# A nanobody against an ABM domain-containing protein

The target is an ABM domain-containing protein from Bacillales, and the sequence used may be one domain of it. The binding site spans helices and neighbouring strands. The binder is a nanobody of 125 residues.

Target sequence: MSSYVFMALYRPKEGKAEELKRVLEDHVPRLREEGLITSRDTLKLQAADGTLIEIAEWKSKEAMEKAHVTPSIQEIWDRISELAELTNLSSLEEADAMFPNFKPF

Starting nanobody: EVQLLESGGGLVQPGGSLRLSCAASGRTSSIAAIGWFRQAPGKGREFVATILWDEGITYYGDSVKGRFTISRDNSKNTAYLQMNSLRAEDTAVYYCAAGLNYLKAPLVAENFDYWGQGTQVTVSS

Folding the sequences together gives this model.
């Protein structure tokens, strides 16, 4: 069955970057606890402008669908929404680089 | 700003079908989801169906699952609600709504940012 690697980009709201990082510490573990992502190692990256990036792998399209209606996931996603806005890869300066570098977080 | 215009409502006999349309205009590239909600007289809004715009993932309320189908036509920025096997209990004003945040639960009316004016569906013999 097809898995999907996702890249989620979170632009912290003013003054919220450290709180957002703490909330994100729990995000991948909770996805794993709910059985929604594979055992593939995940990446947590910080772009130059402060955007935080998570890269992980949904087990399937069905797992992605289930995440949107799983209460424990909704709880974390609500917290993330209070602290950040989603953005896209093209918003980053790194998108124009041949060999972009990111710091881990 | 997103504007939504519903159409396709009307009077139909039990067992009949209707197709509702929700045409979006304005800054439609921001839309993460389109949902349909309905409100019968004296009742609160009830979740009917939602489609996640980019992925095409769909969700349905228990009372309509198997009878209603939500779909989208990206070239027209329009979502559709095909309603089959209609029952008297489906009588309501149907509202489409647009949500801008993929992280928000797609079945909850309060998570939708823009709303249409509603279209009446009446199922009676």

All structures and binding outcomes here are computed predictions, not measurements. Numbering runs sequentially along each chain, without an antibody numbering scheme.

At the start, the nanobody's CDR2 loop lies against the target's helical stretch from M64 to V69, while CDR3 reaches from target H68 across to W77 and L86. Each step makes replacements in the parent, the best design so far, and is compared with it.

## Step 1: L52P

Q: Binder L52, in CDR2, rests against target H68. What does L to P at position 52 do?

A: The variant ranks far worse and is discarded. It has no reliable pose. Proline restricts the backbone and lacks an amide hydrogen, so it may distort the base of CDR2.

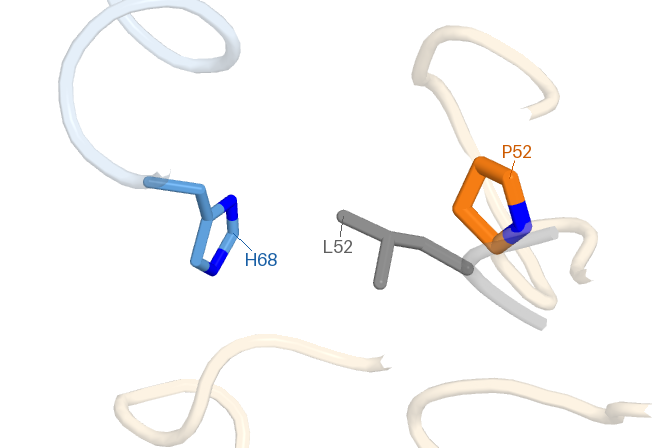
L52P beside target H68, with the old side chain gray, the new one orange and target residues blue. The close-ups each come from a single predicted structure, whose polar contacts are dashed; the text goes by what most predictions agree on, which may be fewer bonds.

## Step 2: L103Y

Q: Binder L103, in CDR3, sits among target W77, I80 and L86. How does L to Y at position 103 fare?

A: It ranks better and becomes the parent. Tyrosine keeps those contacts and also lies against target Y10, forming a hydrogen bond to it. Binder Y102 gains packing against target H68. The ring probably fills this hydrophobic pocket more fully while offering a hydroxyl to a polar partner.

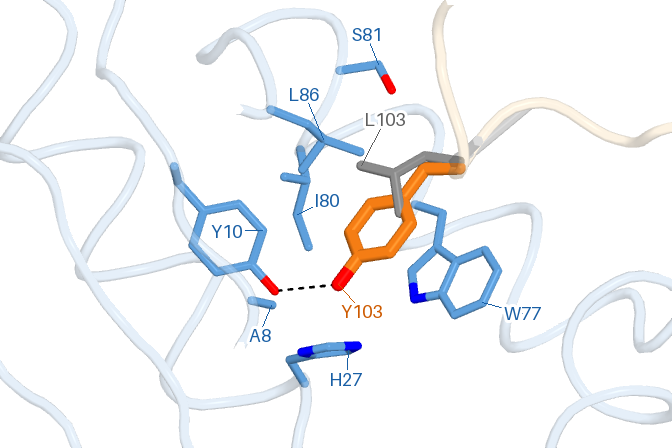
L103Y among target Y10, W77, I80 and L86.

## Step 3: L107S

Q: Binder L107, in CDR3, only grazes target V69. What follows from L to S at position 107?

A: The ranking is about the same, so the parent stays. Serine makes no lasting contact. Binder Y59 picks up target H68 as L52 loses it, and binder N101 gains target L86. The leucine apparently contributes little.

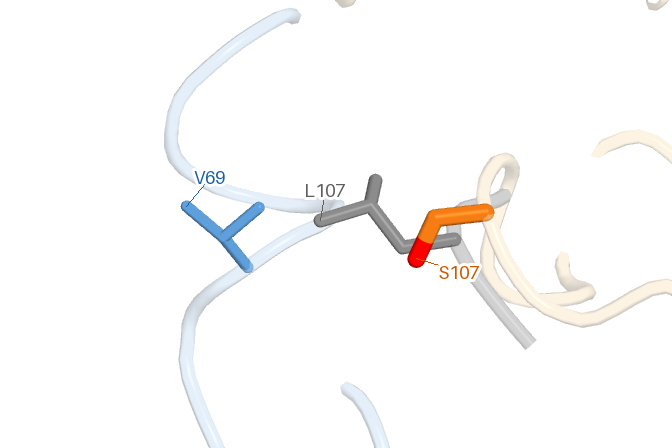
L107S near target V69.

## Step 4: Y102N

Q: Binder Y102, in CDR3, lies against target M64 and H68, and its backbone hydrogen-bonds to H68. What about Y to N at position 102?

A: This is expected to hurt badly and is dropped. No dependable pose emerges. Asparagine could in principle make the same backbone bond, so the likely loss is the large ring covering the target helix.

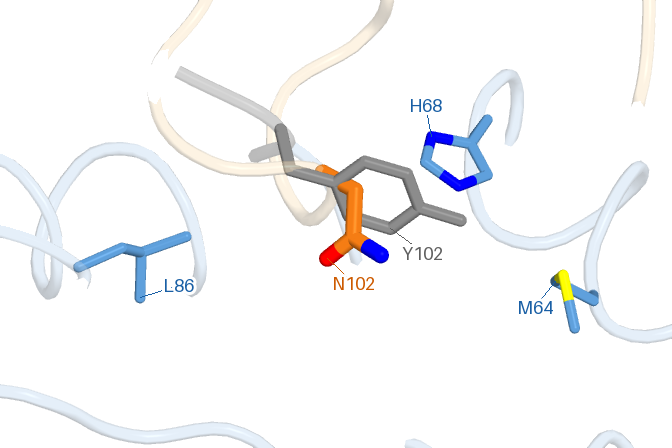
Y102N beside target M64, H68 and L86.

## Step 5: Y59F and A105R

Q: Binder Y59, in CDR2, hydrogen-bonds to the backbone of target E65 and contacts E65 and V69. Binder A105, in CDR3, brushes target H68 and Q74. What comes of Y to F at position 59 with A to R at position 105?

A: The pair ranks about level with the parent, which stays. F59 loses the hydrogen bond and rests on target E65 and H68. R105 lies along target Q74 and forms a salt bridge with D78, while binder N101 gains target L86. Gains and losses may cancel, or both may be small.

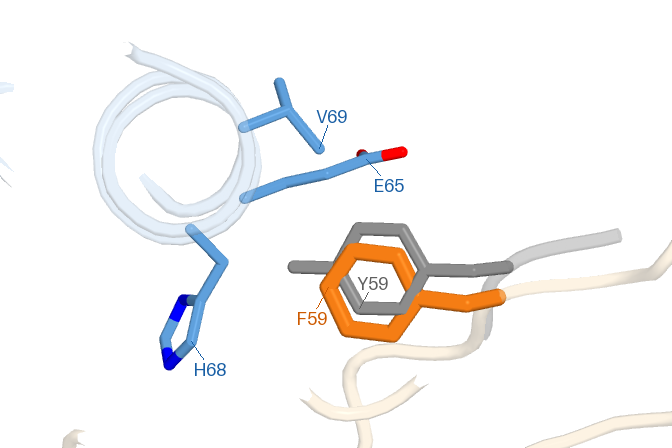
Y59F beside target E65, H68 and V69.

## Step 6: E55M, Y59F and A105R

Q: Binder E55, in CDR2, contacts target M64 and makes a backbone hydrogen bond to K61. What if E to M at position 55 joins Y to F at position 59 and A to R at position 105?

A: The trio ranks better, and all three carry forward. M55 keeps the backbone bond and nestles against target Y4, K61 and M64. F59 covers target E65, H68 and V69, and R105 again pairs with D78.

Only the methionine distinguishes this from step 5, so it earns the credit in this combination. Its uncharged chain probably suits the aromatic ring and aliphatic side chains there better than a carboxylate.

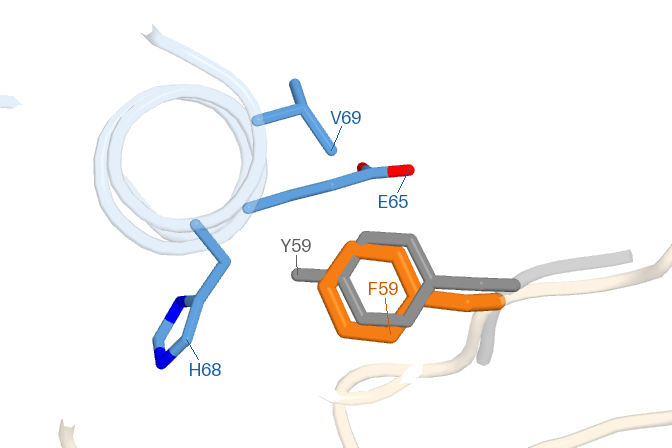
Y59F beside target E65, H68 and V69.

## Step 7: F59N, Y102H and Y103W

Q: Binder F59 covers target E65, H68 and V69, Y102 holds H68, and Y103 occupies the pocket by Y10. How do F to N at position 59, Y to H at position 102 and Y to W at position 103 fare?

A: Together they rank far worse and are rejected. The complex cannot be modelled with confidence. Two positions become smaller and more polar, and tryptophan may crowd the pocket, but their effects cannot be separated.

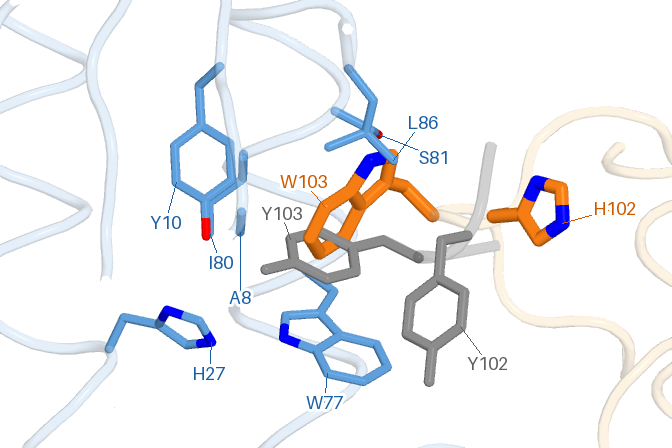
Y103W and Y102H, with target Y10, W77, I80 and L86.

## Step 8: L52T and K104R

Q: Binder L52 meets target H68, while K104, in CDR3, now only skims H68 and S81. What do L to T at position 52 and K to R at position 104 do?

A: They leave the ranking essentially unchanged and are not kept. T52 has no persistent contact, and R104 only brushes target H68, D78 and S81. Leucine's contact thus seems dispensable, which supports a backbone explanation for step 1.

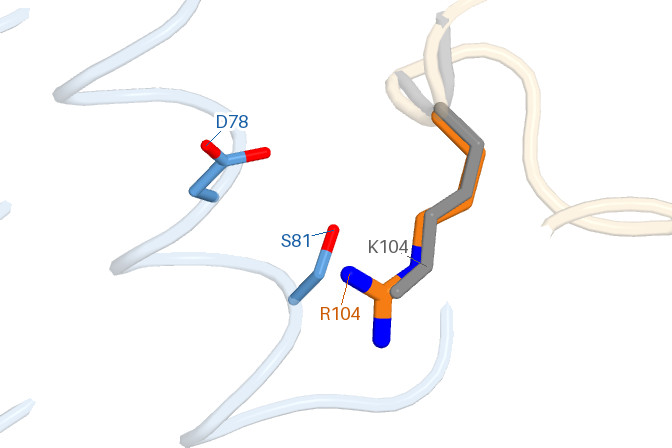
K104R near target D78 and S81.

## Step 9: P106V and L107S

Q: In CDR3, binder P106 leans on target H68, and L107 has no regular partner. What results from P to V at position 106 with L to S at position 107?

A: This pair is expected to help and becomes the parent. V106 still meets H68 and S107 stays free of the target, so the contacts do not explain the gain. Serine alone was neutral in an earlier parent, which points tentatively to valine, perhaps through letting the loop settle differently.

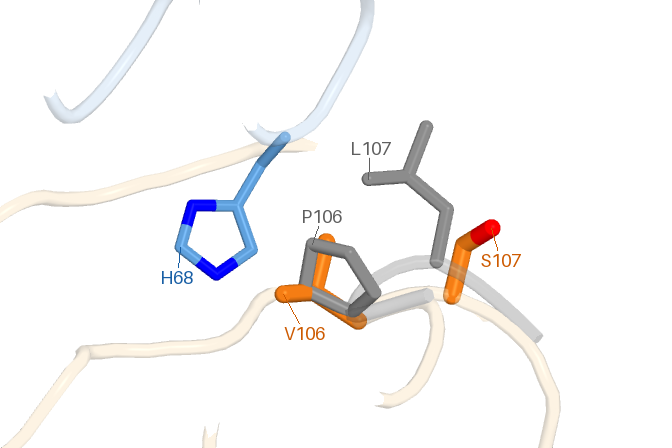
P106V and L107S, with target H68.

## Step 10: Y103E

Q: Binder Y103 hydrogen-bonds to target Y10 and fits against Y10, W77, I80 and L86. What is the effect of Y to E at position 103?

A: The design ranks far worse, so tyrosine stays. No trustworthy pose is found. Glutamate removes the ring and would bury a charge among largely hydrophobic residues, which is probably costly.

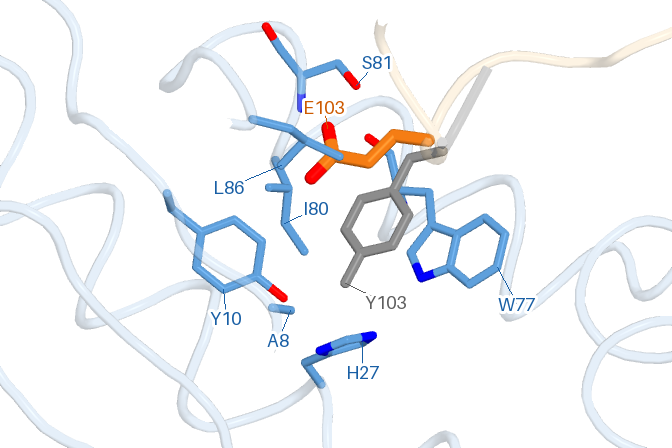
Y103E laid onto the parent's pose, among target Y10, W77, I80 and L86.

## Step 11: S29Q, L52K and Y102F

Q: Binder S29, in CDR1, grazes target N88, and both L52 and Y102 contact target H68. What happens with S to Q at position 29, L to K at position 52 and Y to F at position 102?

A: The combination ranks worse and is set aside. Q29 makes a backbone hydrogen bond to N88, and K52 hydrogen-bonds to H68. F102 keeps its backbone bond and covers target M64 and H68, but binder V106 loses H68. Lysine may disturb the packing around that histidine, though no replacement is isolated. Extra hydrogen bonds do not guarantee a better prediction.

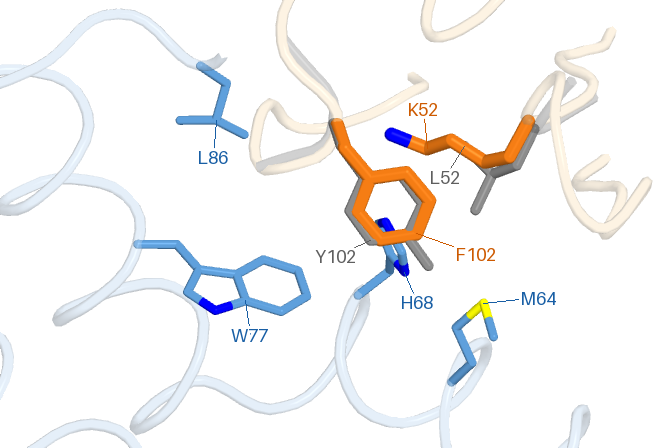
Y102F and L52K, with target M64, H68, W77 and L86.

## Step 12: Y103M, K104G and V106I

Q: Binder Y103 fills the pocket and bonds to target Y10, K104 skims target H68 and S81, and V106 meets H68. How do Y to M at position 103, K to G at position 104 and V to I at position 106 compare?

A: They are expected to hurt, and the parent stands. M103 keeps the pocket neighbours but loses the hydrogen bond. G104 has no stable contact, I106 retains H68, and binder Y102 shifts its packing from H68 to target L86. The lost bond or a looser loop could be responsible.

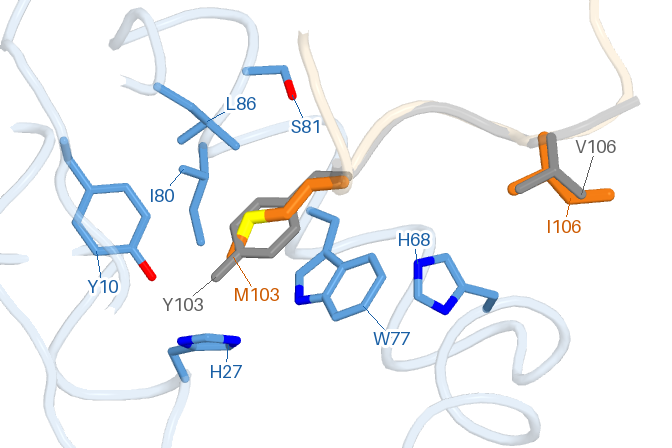
Y103M and V106I, with target Y10, H68, W77, I80 and L86.

## Step 13: I57V and R105G

Q: Binder I57, in CDR2, sits on target M64 and E65. Binder R105 lies along target Q74 and pairs with D78. What follows from I to V at position 57 with R to G at position 105?

A: The result ranks far worse and is not kept. V57 retains its partners and adds target K61, whereas G105 loses steady contact. The missing salt bridge is a suspect, but introducing it in step 5 brought no clear gain. Glycine's flexibility or valine's smaller bulk may also matter.

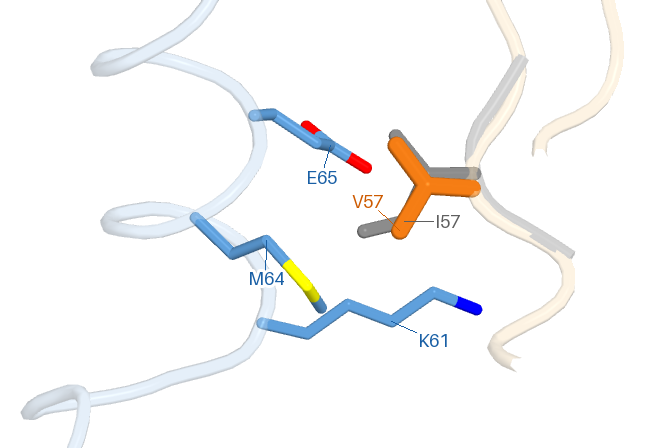
I57V beside target K61, M64 and E65.

## Step 14: S29A, K104E and V106Q

Q: Binder S29 lightly touches target N88, K104 skims H68 and S81, and V106 rests on H68. What about S to A at position 29, K to E at position 104 and V to Q at position 106?

A: This variant ranks worse and is dropped. It adopts a different pose, with A29 free of the target and Q106 against target M64. E104 lies among target F6, A8, W58 and W77, hydrogen-bonding to H27 and W77 and through its backbone to M7 and W58. These bonds may not repay the cost of burying a charge and abandoning the earlier fit.

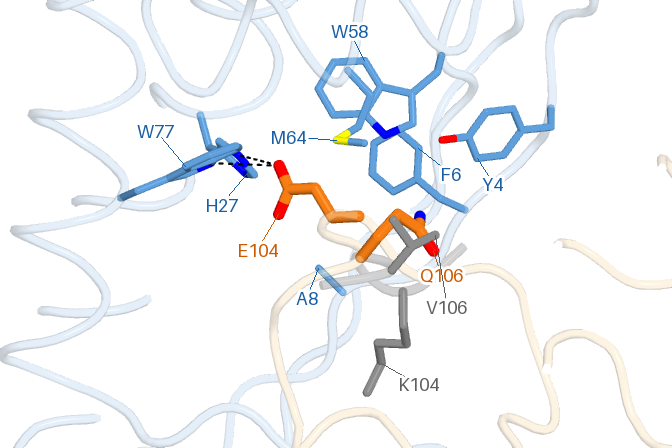
K104E and V106Q, with the parent laid onto the new pose, near target F6, H27, W58, M64 and W77.

## Step 15: F59W, N101Y and Y102F

Q: Binder F59 contacts target E65 and H68, and Y102 holds H68. Binder N101, in CDR3, hydrogen-bonds to target S81 and touches L86. What do F to W at position 59, N to Y at position 101 and Y to F at position 102 bring?

A: They are expected to hurt greatly and are rejected. No convincing pose remains. F102 was compatible with a pose in step 11, so crowding by the larger residues at 59 or 101 is the likelier cause.

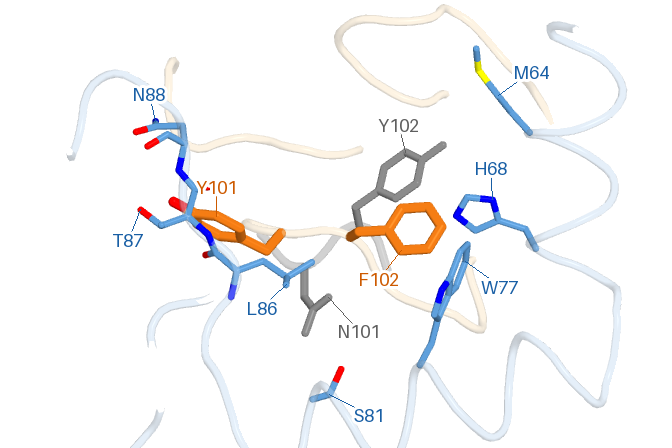
N101Y and Y102F laid onto the parent's pose, with target M64, H68, S81 and L86.

## Step 16: N101F and Y103F

Q: Binder N101 bonds to target S81 and touches L86, while Y103 bonds to target Y10 in the pocket. How do N to F at position 101 and Y to F at position 103 fare?

A: The pair ranks far worse, and the parent is retained. Both hydrogen bonds vanish. F101 only grazes L86, and F103 shifts to lie among target F6, A8, Y10, H27, W58 and W77. Binder L52 and Y102 lose their packing against target H68. The two polar bonds may help hold CDR3 in place, though their separate roles are unresolved.

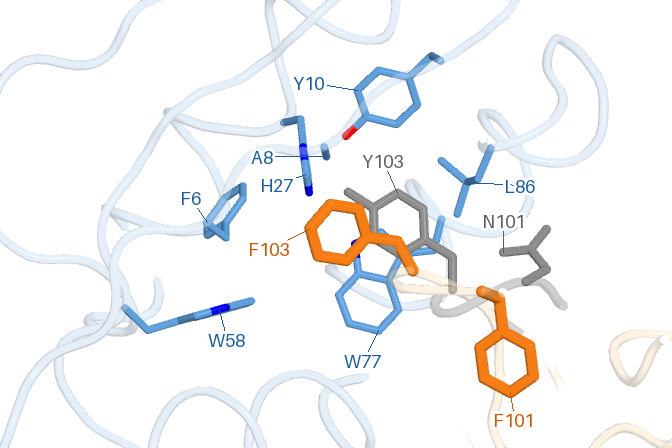
Y103F and N101F, with target F6, Y10, H27, W58, W77 and L86.

## Step 17: S29G

Q: Binder S29 has only a glancing contact with target N88. What does S to G at position 29 do?

A: It is expected to make little difference, and serine stays. Glycine grazes N88 too, suggesting that this side chain matters little.

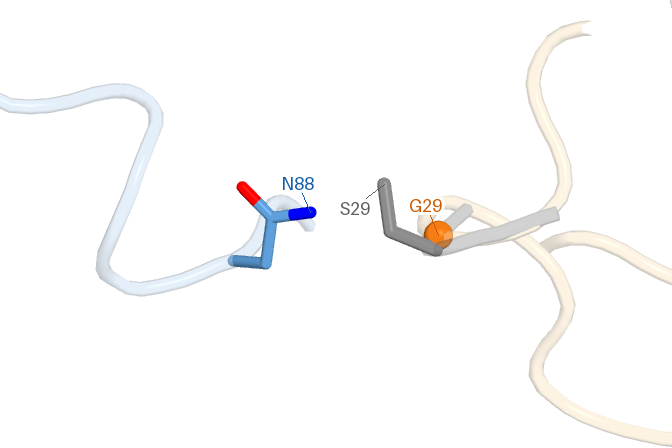
S29G near target N88.

## What this target wants from a binder

The best design comes from step 9 and carries E55M, Y59F, L103Y, A105R, P106V and L107S. It ranks far better than the start, and its interface is predicted with confidence.

Final nanobody: EVQLLESGGGLVQPGGSLRLSCAASGRTSSIAAIGWFRQAPGKGREFVATILWDMGITFYGDSVKGRFTISRDNSKNTAYLQMNSLRAEDTAVYYCAAGLNYYKRVSVAENFDYWGQGTQVTVSS

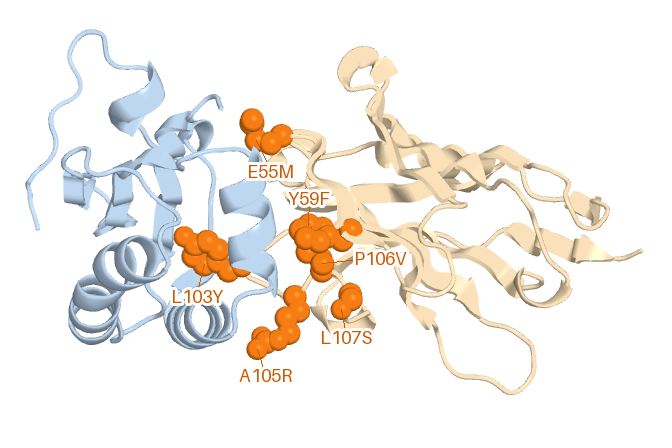
The final complex, with the target pale blue, the binder pale orange and side chains that differ from the start as orange spheres.

In CDR3, the predictions favor tyrosine at binder position 103, filling the pocket of target Y10, W77, I80 and L86 and hydrogen-bonding to Y10. They also favor a large ring at 102 against target H68. The best design keeps a compact polar residue at 101 for target S81, arginine at 105 for Q74 and D78, and valine at 106 against H68, although these are never tested alone.

In CDR2, the predictions favor methionine at 55 against target Y4, K61 and M64, accompanied by isoleucine at 57 and an aromatic ring at 59 along the helix. Binder positions 29 and 107 appear tolerant of small residues.

The predictions argue against proline at 52, asparagine at 102 and glutamate at 103. With less certainty, because these come in combinations, they also disfavor bulky rings at 101, glycine at 104 or 105, and glutamate at 104.